Tuning a minibinder against a DUF1499 protein

The target is a DUF1499 domain-containing protein from Cyanophyceae.

Target sequence: MASKPLFSFSGKRPDNLGVKAGKLAACPNTPNCVSSQAPAGDTEHQISPLTYQSSPSDAMAKLKSVIAGIERTQIITETSDYLYVEFTTALMGFVDDVEFYFDPSTPGQIQVRSASRLGQSDLGVNRKRIEEIRAKLAAS

Starting binder sequence: QLEIYKSIKENMFQFFKLFKEYVKKREEEEEEEEDEEEKKKYKIFKDVMIGFIKIFEKFVEKVEKELENQ

Co-folded model of the target and the binder:
């Protein structure tokens, strides 16, 4: 039942993806981005990191299993400590870029960034997505 | 109500198609000595339209899901 979106409002893949100096990119000054590395006082962008109690490699495998169960996801980049996934909407083809980083300086946590490419508002989708992934990780 | 919904959906999709074509054409031709104020107005317009399209997408998804449950 998966079908291509009716439109392709994908935008351009950003060039600030990845880990640089141990950090994911900061969120822009728009409300369509959440980051676990945003300062705690930045309530618009701040979100708790994901957590795990296993080895990092087991946590990565579990994370990938959760993502594989979510519709319209595409793993774009995967390394031993980093995962970049595109999430695409069903009808209009909007793309959100979601990054996961197993930061060695914060053992037991997965740093996250979830950001929309286009527009200003994301209707809370980026935060909701991370919280849903958190819940699915806890249930599995 | 279903016929009104279908008409709104079809008209909005046609409008979104024209908007997407306008954005593509505008951004392919943009690079010269365009006034900074005009660039700002365009970016605001585009962002507002994208916001509306996102809201409309959620509306359609909700309606279509409810129709599947009947």
């Amino acid at each position: 039942m998966a079908s291509k979106p009716l439109f392709s409002f994908s935008g351009k893949r950003p060039d600030n993806l990845g880990v640089k100096a141990g950090k994911l990119a900061a969120c822009p000054n728009t409300p369509n981005c959440v980051s676990s590395q945003a300062p705690a006082g930045d309530t618009e962008h701040q979100i708790s990191p994901l957590t795990y109690q296993s080895s990092p490699s087991d946590a990565m495998a579990k994370l990938k299993s959760v993502i594989a169960g979510i519709e319209r996801t595409q793993i774009i980049t995967e390394t031993s400590d980093y995962l970049y996934v595109e999430f695409t909407t069903a009808l209009m083809g909007f793309v959100d870029d979601v990054e996961f980083y197993f930061d060695p300086s914060t053992p037991g946590q997965i740093q996250v960034r979830s950001a929309s490419r286009l527009g200003q508002s994301d209707l809370g989708v980026n935060r909701k997505r991370i919280e849903e992934i958190r819940a699915k990780l806890a249930a599995s | 109500q279903l016929e009104i919904y279908k008409s709104i959906k079809e008209n909005m999709f046609q409008f979104f198609k024209l908007f997407k074509e306008y954005v593509k054409k505008r951004e392919e031709e943009e690079e010269e000595e365009e006034d900074e104020e005009e660039k700002k107005k365009y970016k605001i317009f585009k962002d507002v339209m994208i916001g509306f399209i996102k809201i409309f997408e959620k509306f359609v998804e909700k309606v279509e899901k409810e129709l599947e449950n009947q």

All structures and binding outcomes here are computed predictions, not laboratory measurements.

Step 1. Should the F19L, I53V variant be considered a downgrade from the starting design? Prediction: yes, a downgrade. The binder's Phe19 rests against target Phe9, and the smaller leucine loses that contact. Val53 keeps the isoleucine's target partners, Phe9, Met92 and Phe94, and binder Lys17 picks up target Phe7. Lost aromatic packing is a plausible cost, though neither mutation is tested alone. The starting sequence remains the working design.

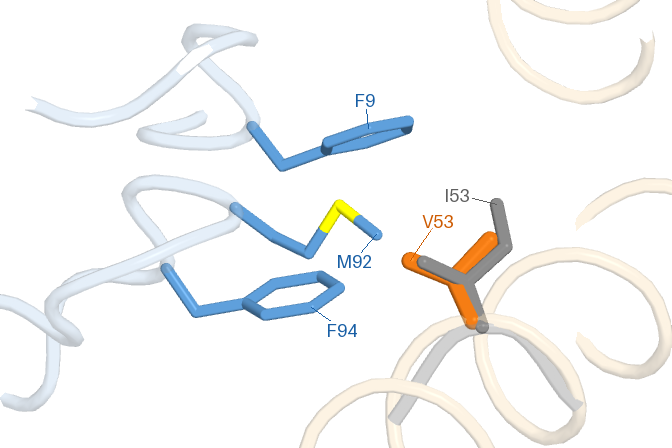
I53V beside target Phe9, Met92 and Phe94, with the old side chain gray, the new one orange and target residues blue. Only one of the repeated predictions is pictured each time, with dashes for its possible hydrogen bonds; the description keeps to bonds found in a majority of the models.

Step 2. Is the F19L, K54R, E57A variant expected to bind the target worse? Prediction: yes, worse. Binder Glu57 hydrogen bonds to target Thr89 and the backbone of Leu91 and Met92, which alanine's methyl group cannot do. Arg54 keeps the lysine's bond to the target backbone at Leu118 but drops the one at Ser121, and Leu19 again misses target Phe9. Any of these losses could contribute.

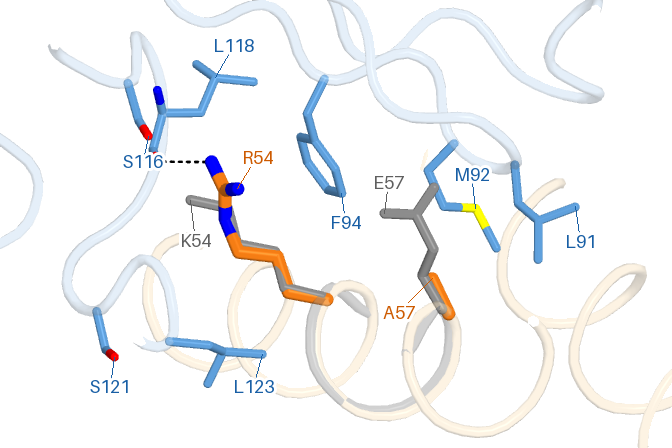
K54R and E57A with target Leu91, Met92, Phe94, Ser116, Leu118, Ser121 and Leu123.

Step 3. Do E57H and E61W make the modelled binder less effective? Prediction: yes, far less effective. The variant has no reliable placement on the target, so its contacts cannot be read. Binder Glu61 only grazes target Ala90, whereas Glu57 anchors a hydrogen bond network. Histidine may be unable to reproduce that network, though the bulky tryptophan could also interfere.

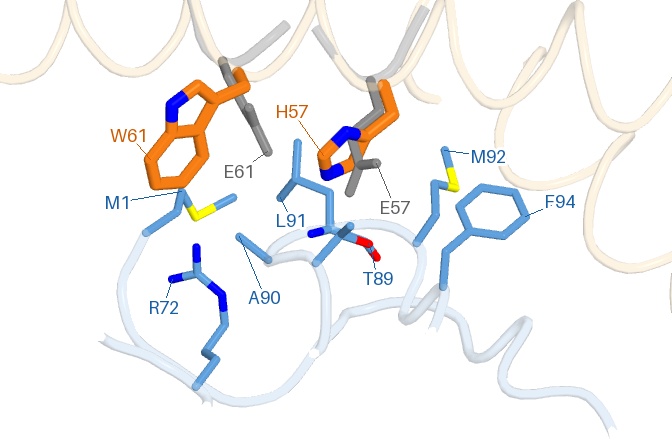
E57H and E61W near target Thr89, Ala90, Leu91, Met92 and Phe94.

Step 4. Is this a worse binder than the working design after S7I, K20E and D47S? Prediction: yes, it binds worse. Binder Asp47 lies against target Gly119 and hydrogen bonds to Gln120, which the shorter serine hardly reaches. Glu20 keeps contact with target Phe9 and bonds to the backbone of Ser8, while binder Lys17 gains target Leu6 and Phe7. Binder position 7 has no lasting contact either way, leaving D47S the likeliest suspect.

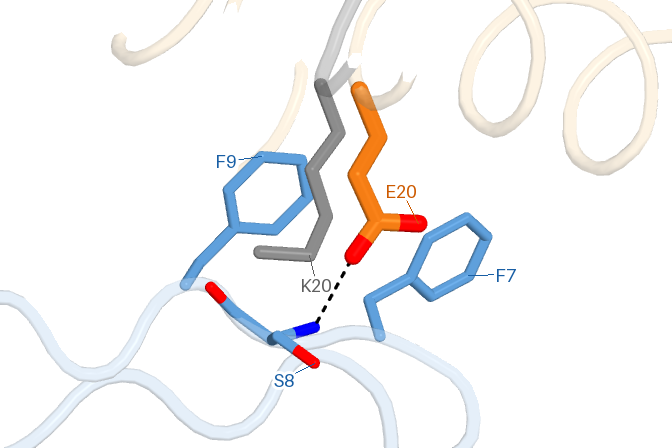
K20E beside target Phe7, Ser8 and Phe9.

Step 5. Is computed binding worse or better with K17F, I55A and E57F? Prediction: far worse. No dependable complex emerges. In the working design, Lys17 brushes target Phe7 and Ile55 covers target Leu123. Alanine would shrink that cover, and a phenylalanine side chain at binder position 57 cannot accept the glutamate's hydrogen bonds.

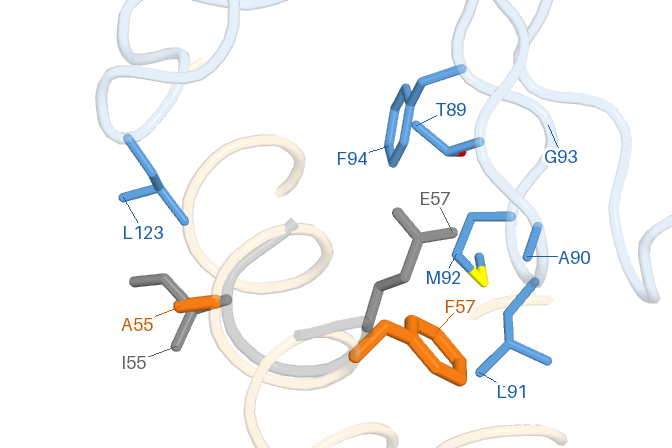
E57F and I55A with target Thr89 through Phe94 and Leu123.

Step 6. Does the F16L, K20F, E57N variant count as a downgrade? Prediction: yes, a large one, with no trustworthy binding position. All three original residues touch the target: Phe16 at Phe7 and Met92, Lys20 at Ser8 and Phe9, and Glu57 around Thr89. Asparagine is polar, but may be too short to stand in for glutamate. Its effect cannot be separated from the other two.

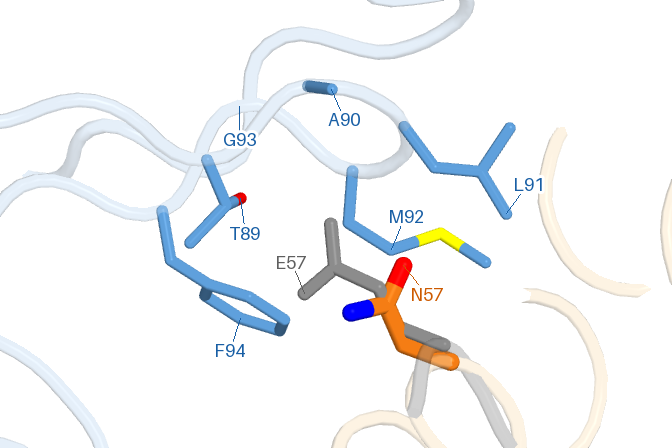
E57N beside target Thr89 through Phe94.

Step 7. Is the F19P, K20I, F56Y variant going to bind worse? Prediction: yes, far worse. Where it would sit is unresolved. Binder Phe19 and Lys20 both meet target Phe9, while Phe56 only skims target Met92. Proline lacks the backbone NH that a helix relies on, so it may distort the binder's first helix as well as remove an aromatic contact.

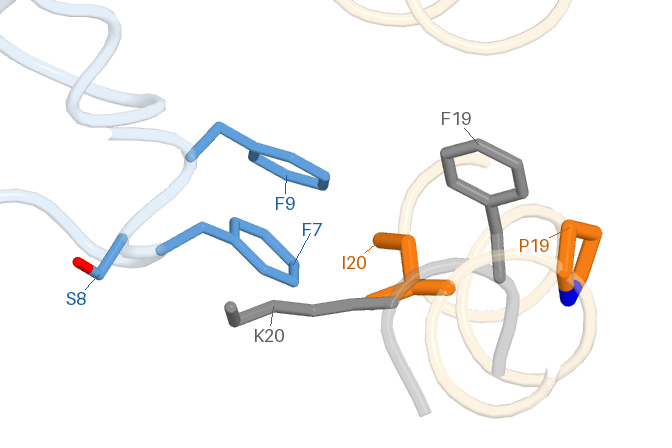
K20I and F19P overlaid on the earlier design's pose, with target Phe7, Ser8 and Phe9.

Step 8. Do K20L, D47L and K54T render the binder less effective? Prediction: yes, much less effective, and no convincing pose appears. Leucine cannot make binder Asp47's hydrogen bond to target Gln120, and threonine is probably too short to replace Lys54, which reaches past target Phe94 to the backbone of Leu118 and Ser121. Both changes affect the same target loop, although K20L may also contribute.

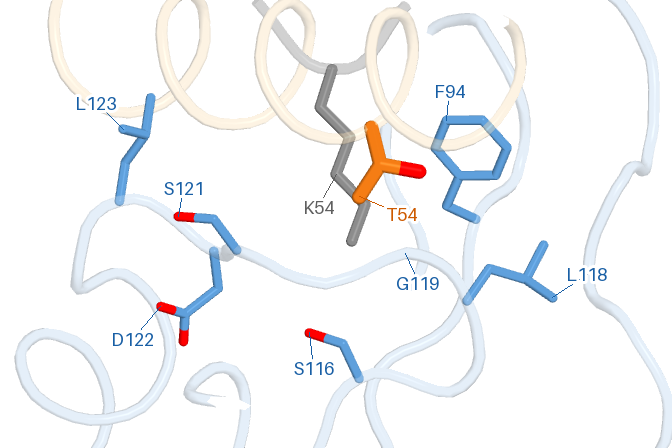
K54T with target Phe94, Ser116, Leu118, Gly119, Ser121, Asp122 and Leu123.

Step 9. Is binding expected to be worse after F13E and I50V? Prediction: yes, much worse. The variant cannot be placed with confidence. Binder Phe13 sits among target Leu6, Phe7, Leu91 and Met92, a greasy setting where burying a charge should be costly. Valine would also trim the side chain that binder Ile50 lays against target Phe94, Leu118 and Gly119.

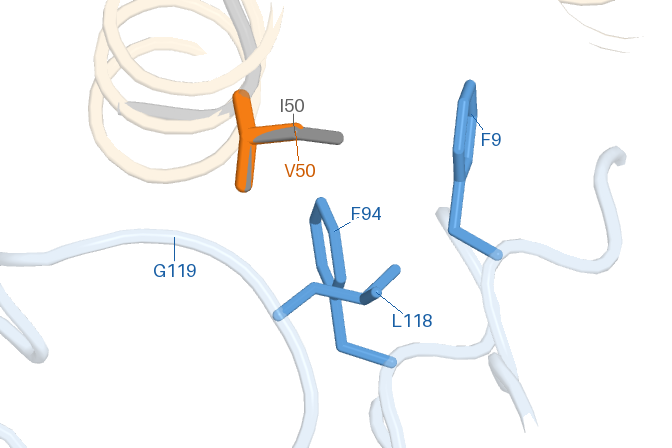
I50V beside target Phe9, Phe94, Leu118 and Gly119.

Step 10. Is binding worse or better with F13I, Y42F and D47S? Prediction: far worse, with the bound arrangement left uncertain. Isoleucine keeps binder position 13 hydrophobic, but branches close to the backbone and may fit poorly. D47S again threatens the bond to target Gln120. Binder Tyr42 has no lasting target contact to lose.

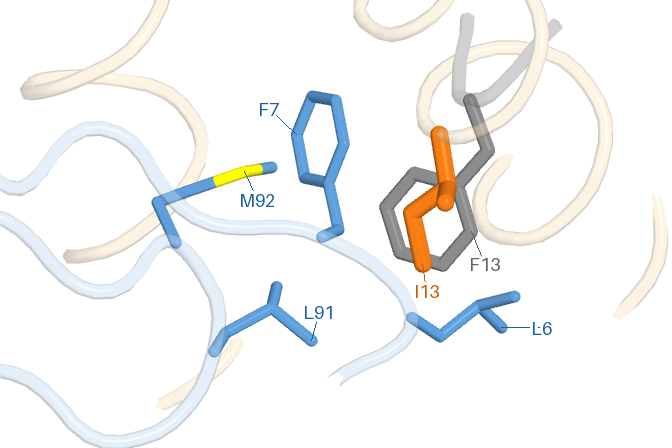
F13I among target Leu6, Phe7, Leu91 and Met92.

Step 11. Should the F13L, E61L variant be seen as a downgrade? Prediction: no, an upgrade. Binder Leu13 keeps target Leu6, Phe7 and Met92 while giving up Leu91, and Leu61 settles against target Ala90. Elsewhere on the binder, Lys17 gains target Phe7, Phe56 gains target Met92, and Glu57 adds a hydrogen bond to the target backbone at Ala90. The leucines may let the helices seat more snugly, though neither can take sole credit. Both enter the working design.

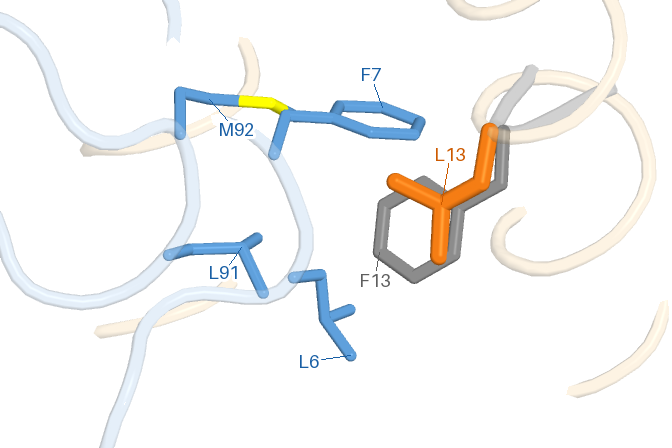
F13L among target Leu6, Phe7, Leu91 and Met92.

Step 12. Is the K20E, I53G variant going to bind the target worse? Prediction: no, better. Binder Glu20 lies against target Phe7 and Phe9 and retains the bond that Lys20 now makes to the Ser8 backbone. Glycine gives up most of Ile53's packing with target Phe9, Met92 and Phe94, while binder Phe56 gains target Leu91. These contacts do not readily explain the gain, and K20E was also in the losing variant of step 4. Both mutations are carried forward.

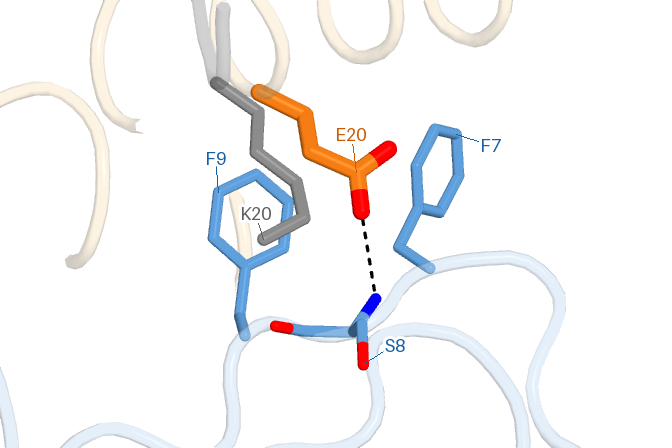
K20E with target Phe7, Ser8 and Phe9.

Step 13. Do D47S, E57L and K58Y leave the binder less effective? Prediction: yes, far less effective. The binder adopts a different pose, with Leu57 against target Phe7, Ser8 and Phe9, away from the glutamate's partners around Thr89. Neither Ser47 nor Tyr58 holds a target contact. This suggests that the lost hydrogen bonds help determine where the binder sits.

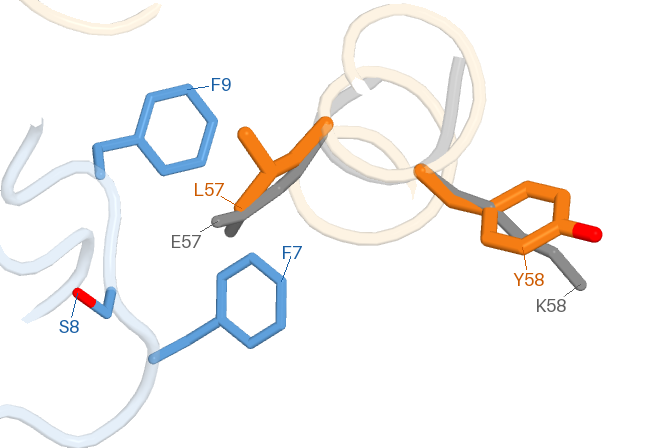
E57L and K58Y with target Phe7, Ser8 and Phe9, the earlier binder overlaid on the variant's pose.

Step 14. Is this a worse binder than the working design after E20S and F56V? Prediction: yes, it binds worse. Ser20 keeps target Phe9 but loses Phe7 and the bond to the Ser8 backbone. Val56 keeps target Met92 but loses Leu91. Binder Leu13, Phe16 and Lys58 pick up contacts, apparently too little to offset the two shortened side chains.

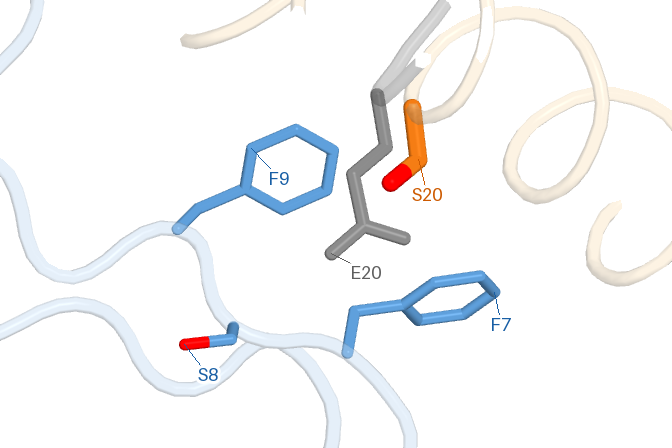
E20S beside target Phe7, Ser8 and Phe9.

Step 15. Is modelled binding worse or better with K46Q and E57Q? Prediction: worse. Binder Gln57 preserves the hydrogen bonds to target Thr89, Leu91 and Met92, but not the one to Ala90. Glutamine swaps an accepting oxygen for a donating NH2 and removes the charge, which may suit this stretch of backbone less well. Binder Lys46's faint touch on target Leu118 also disappears, as does Ile55's packing with target Leu123.

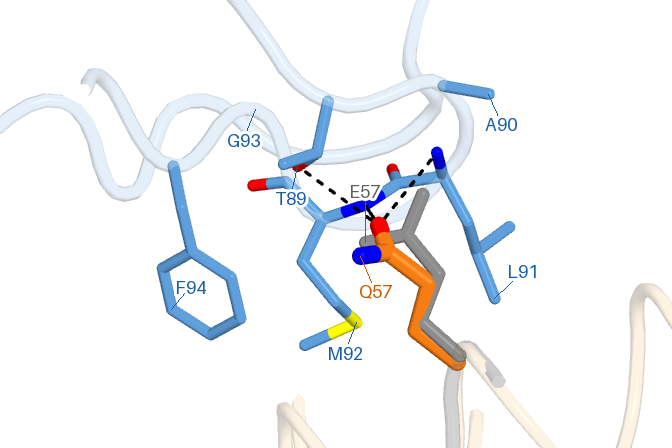
E57Q beside target Thr89 through Phe94.

Step 16. Is the F19W, I55L variant a downgrade from the working design? Prediction: yes, a downgrade. Binder Trp19 still meets target Phe9, and Leu55 still meets target Leu123, so the contacts leave the result unexplained. Side chain shape may matter even when the partners stay the same.

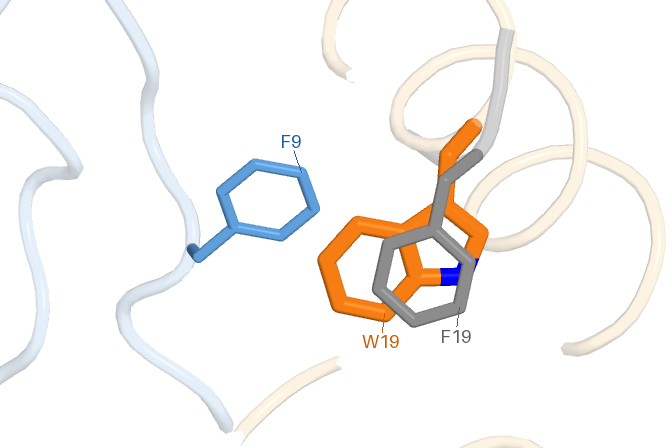
F19W next to target Phe9.

Step 17. Is the K6L, L13F, D47N variant expected to bind worse? Prediction: yes, worse. The pose shifts, and binder Asn47 only brushes target Gly119 and Gln120, without the aspartate's hydrogen bond. The restored Phe13 touches target Leu6 and Phe7, where Leu13 at this stage holds only Phe7, and binder position 6 stays out of contact. The lost bond or the bulkier ring could be responsible.

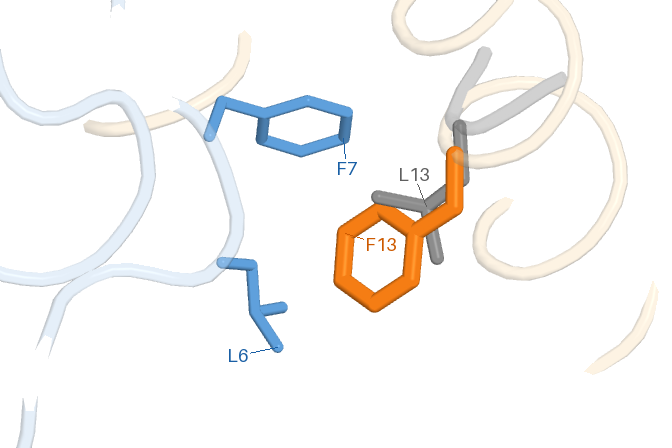
L13F beside target Leu6 and Phe7.

Step 18. Do Q1S, N11R and G51D render the binder less effective? Prediction: no, more effective. Binder Gly51 has no stable contact, but aspartate reaches target Gly119, Gln120 and Ser121 and hydrogen bonds to the backbone of the latter two. Binder Lys58 also gains target Leu123. Binder positions 1 and 11 stay off the interface, making G51D the likely source of the gain, though it is not isolated. All three mutations are kept.

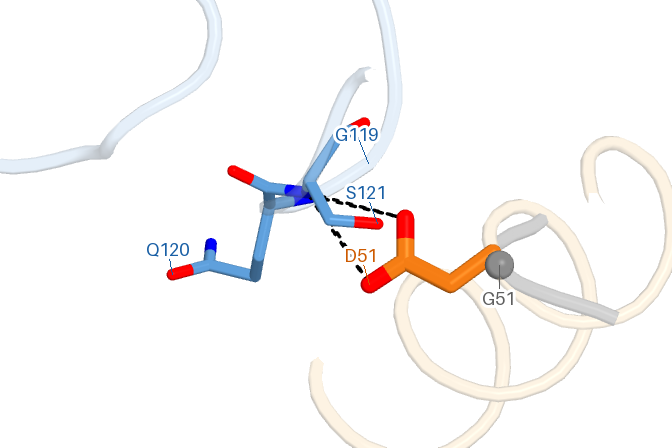
G51D beside target Gly119, Gln120 and Ser121.

The best design overall comes from step 18. It carries Q1S, N11R, F13L, K20E, G51D, I53G and E61L, and is predicted to bind far better than the starting design, with a confidently modelled interface.

Final sequence: SLEIYKSIKERMLQFFKLFEEYVKKREEEEEEEEDEEEKKKYKIFKDVMIDFGKIFEKFVLKVEKELENQ

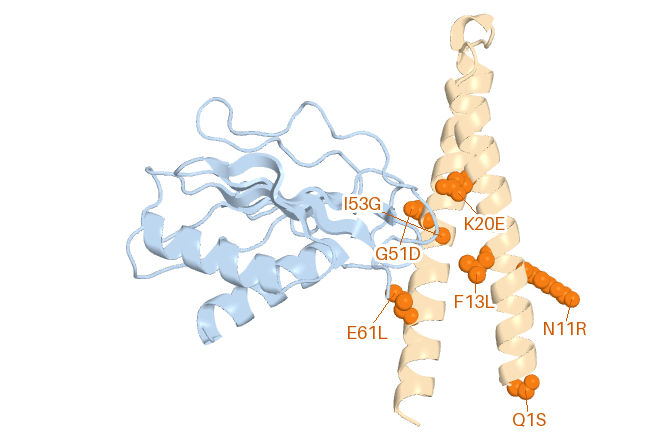
The final complex, with the target pale blue, the binder pale orange and side chains that differ from the start as orange spheres.

What does this target want from a binder? The predictions favor hydrophobic cover over the target's Leu6, Phe7, Phe9, Leu91, Met92, Phe94 and Leu123. The binder supplies it with Leu13, Phe16 and Phe19 on the first helix, and Ile50, Ile55, Phe56 and Val60 on the second. Not every position needs bulk, since Gly53 belongs to an improved design.

Around that cover, the predictions favor charged side chains that hydrogen bond to the target's loops, mostly through their backbone. Binder Glu57 holds target Thr89 through Met92, and every variant replacing it fares worse, even with glutamine. Binder Asp47, Asp51 and Lys54 engage the target loop from Leu118 to Ser121, and Glu20 reaches target Ser8.

The predictions argue against replacing the binder's Glu57, Asp47, Lys54 or Phe19, putting a charge at position 13, or placing proline within the first helix. Because every step combines mutations, these preferences are inferences from the overall pattern and the chemistry.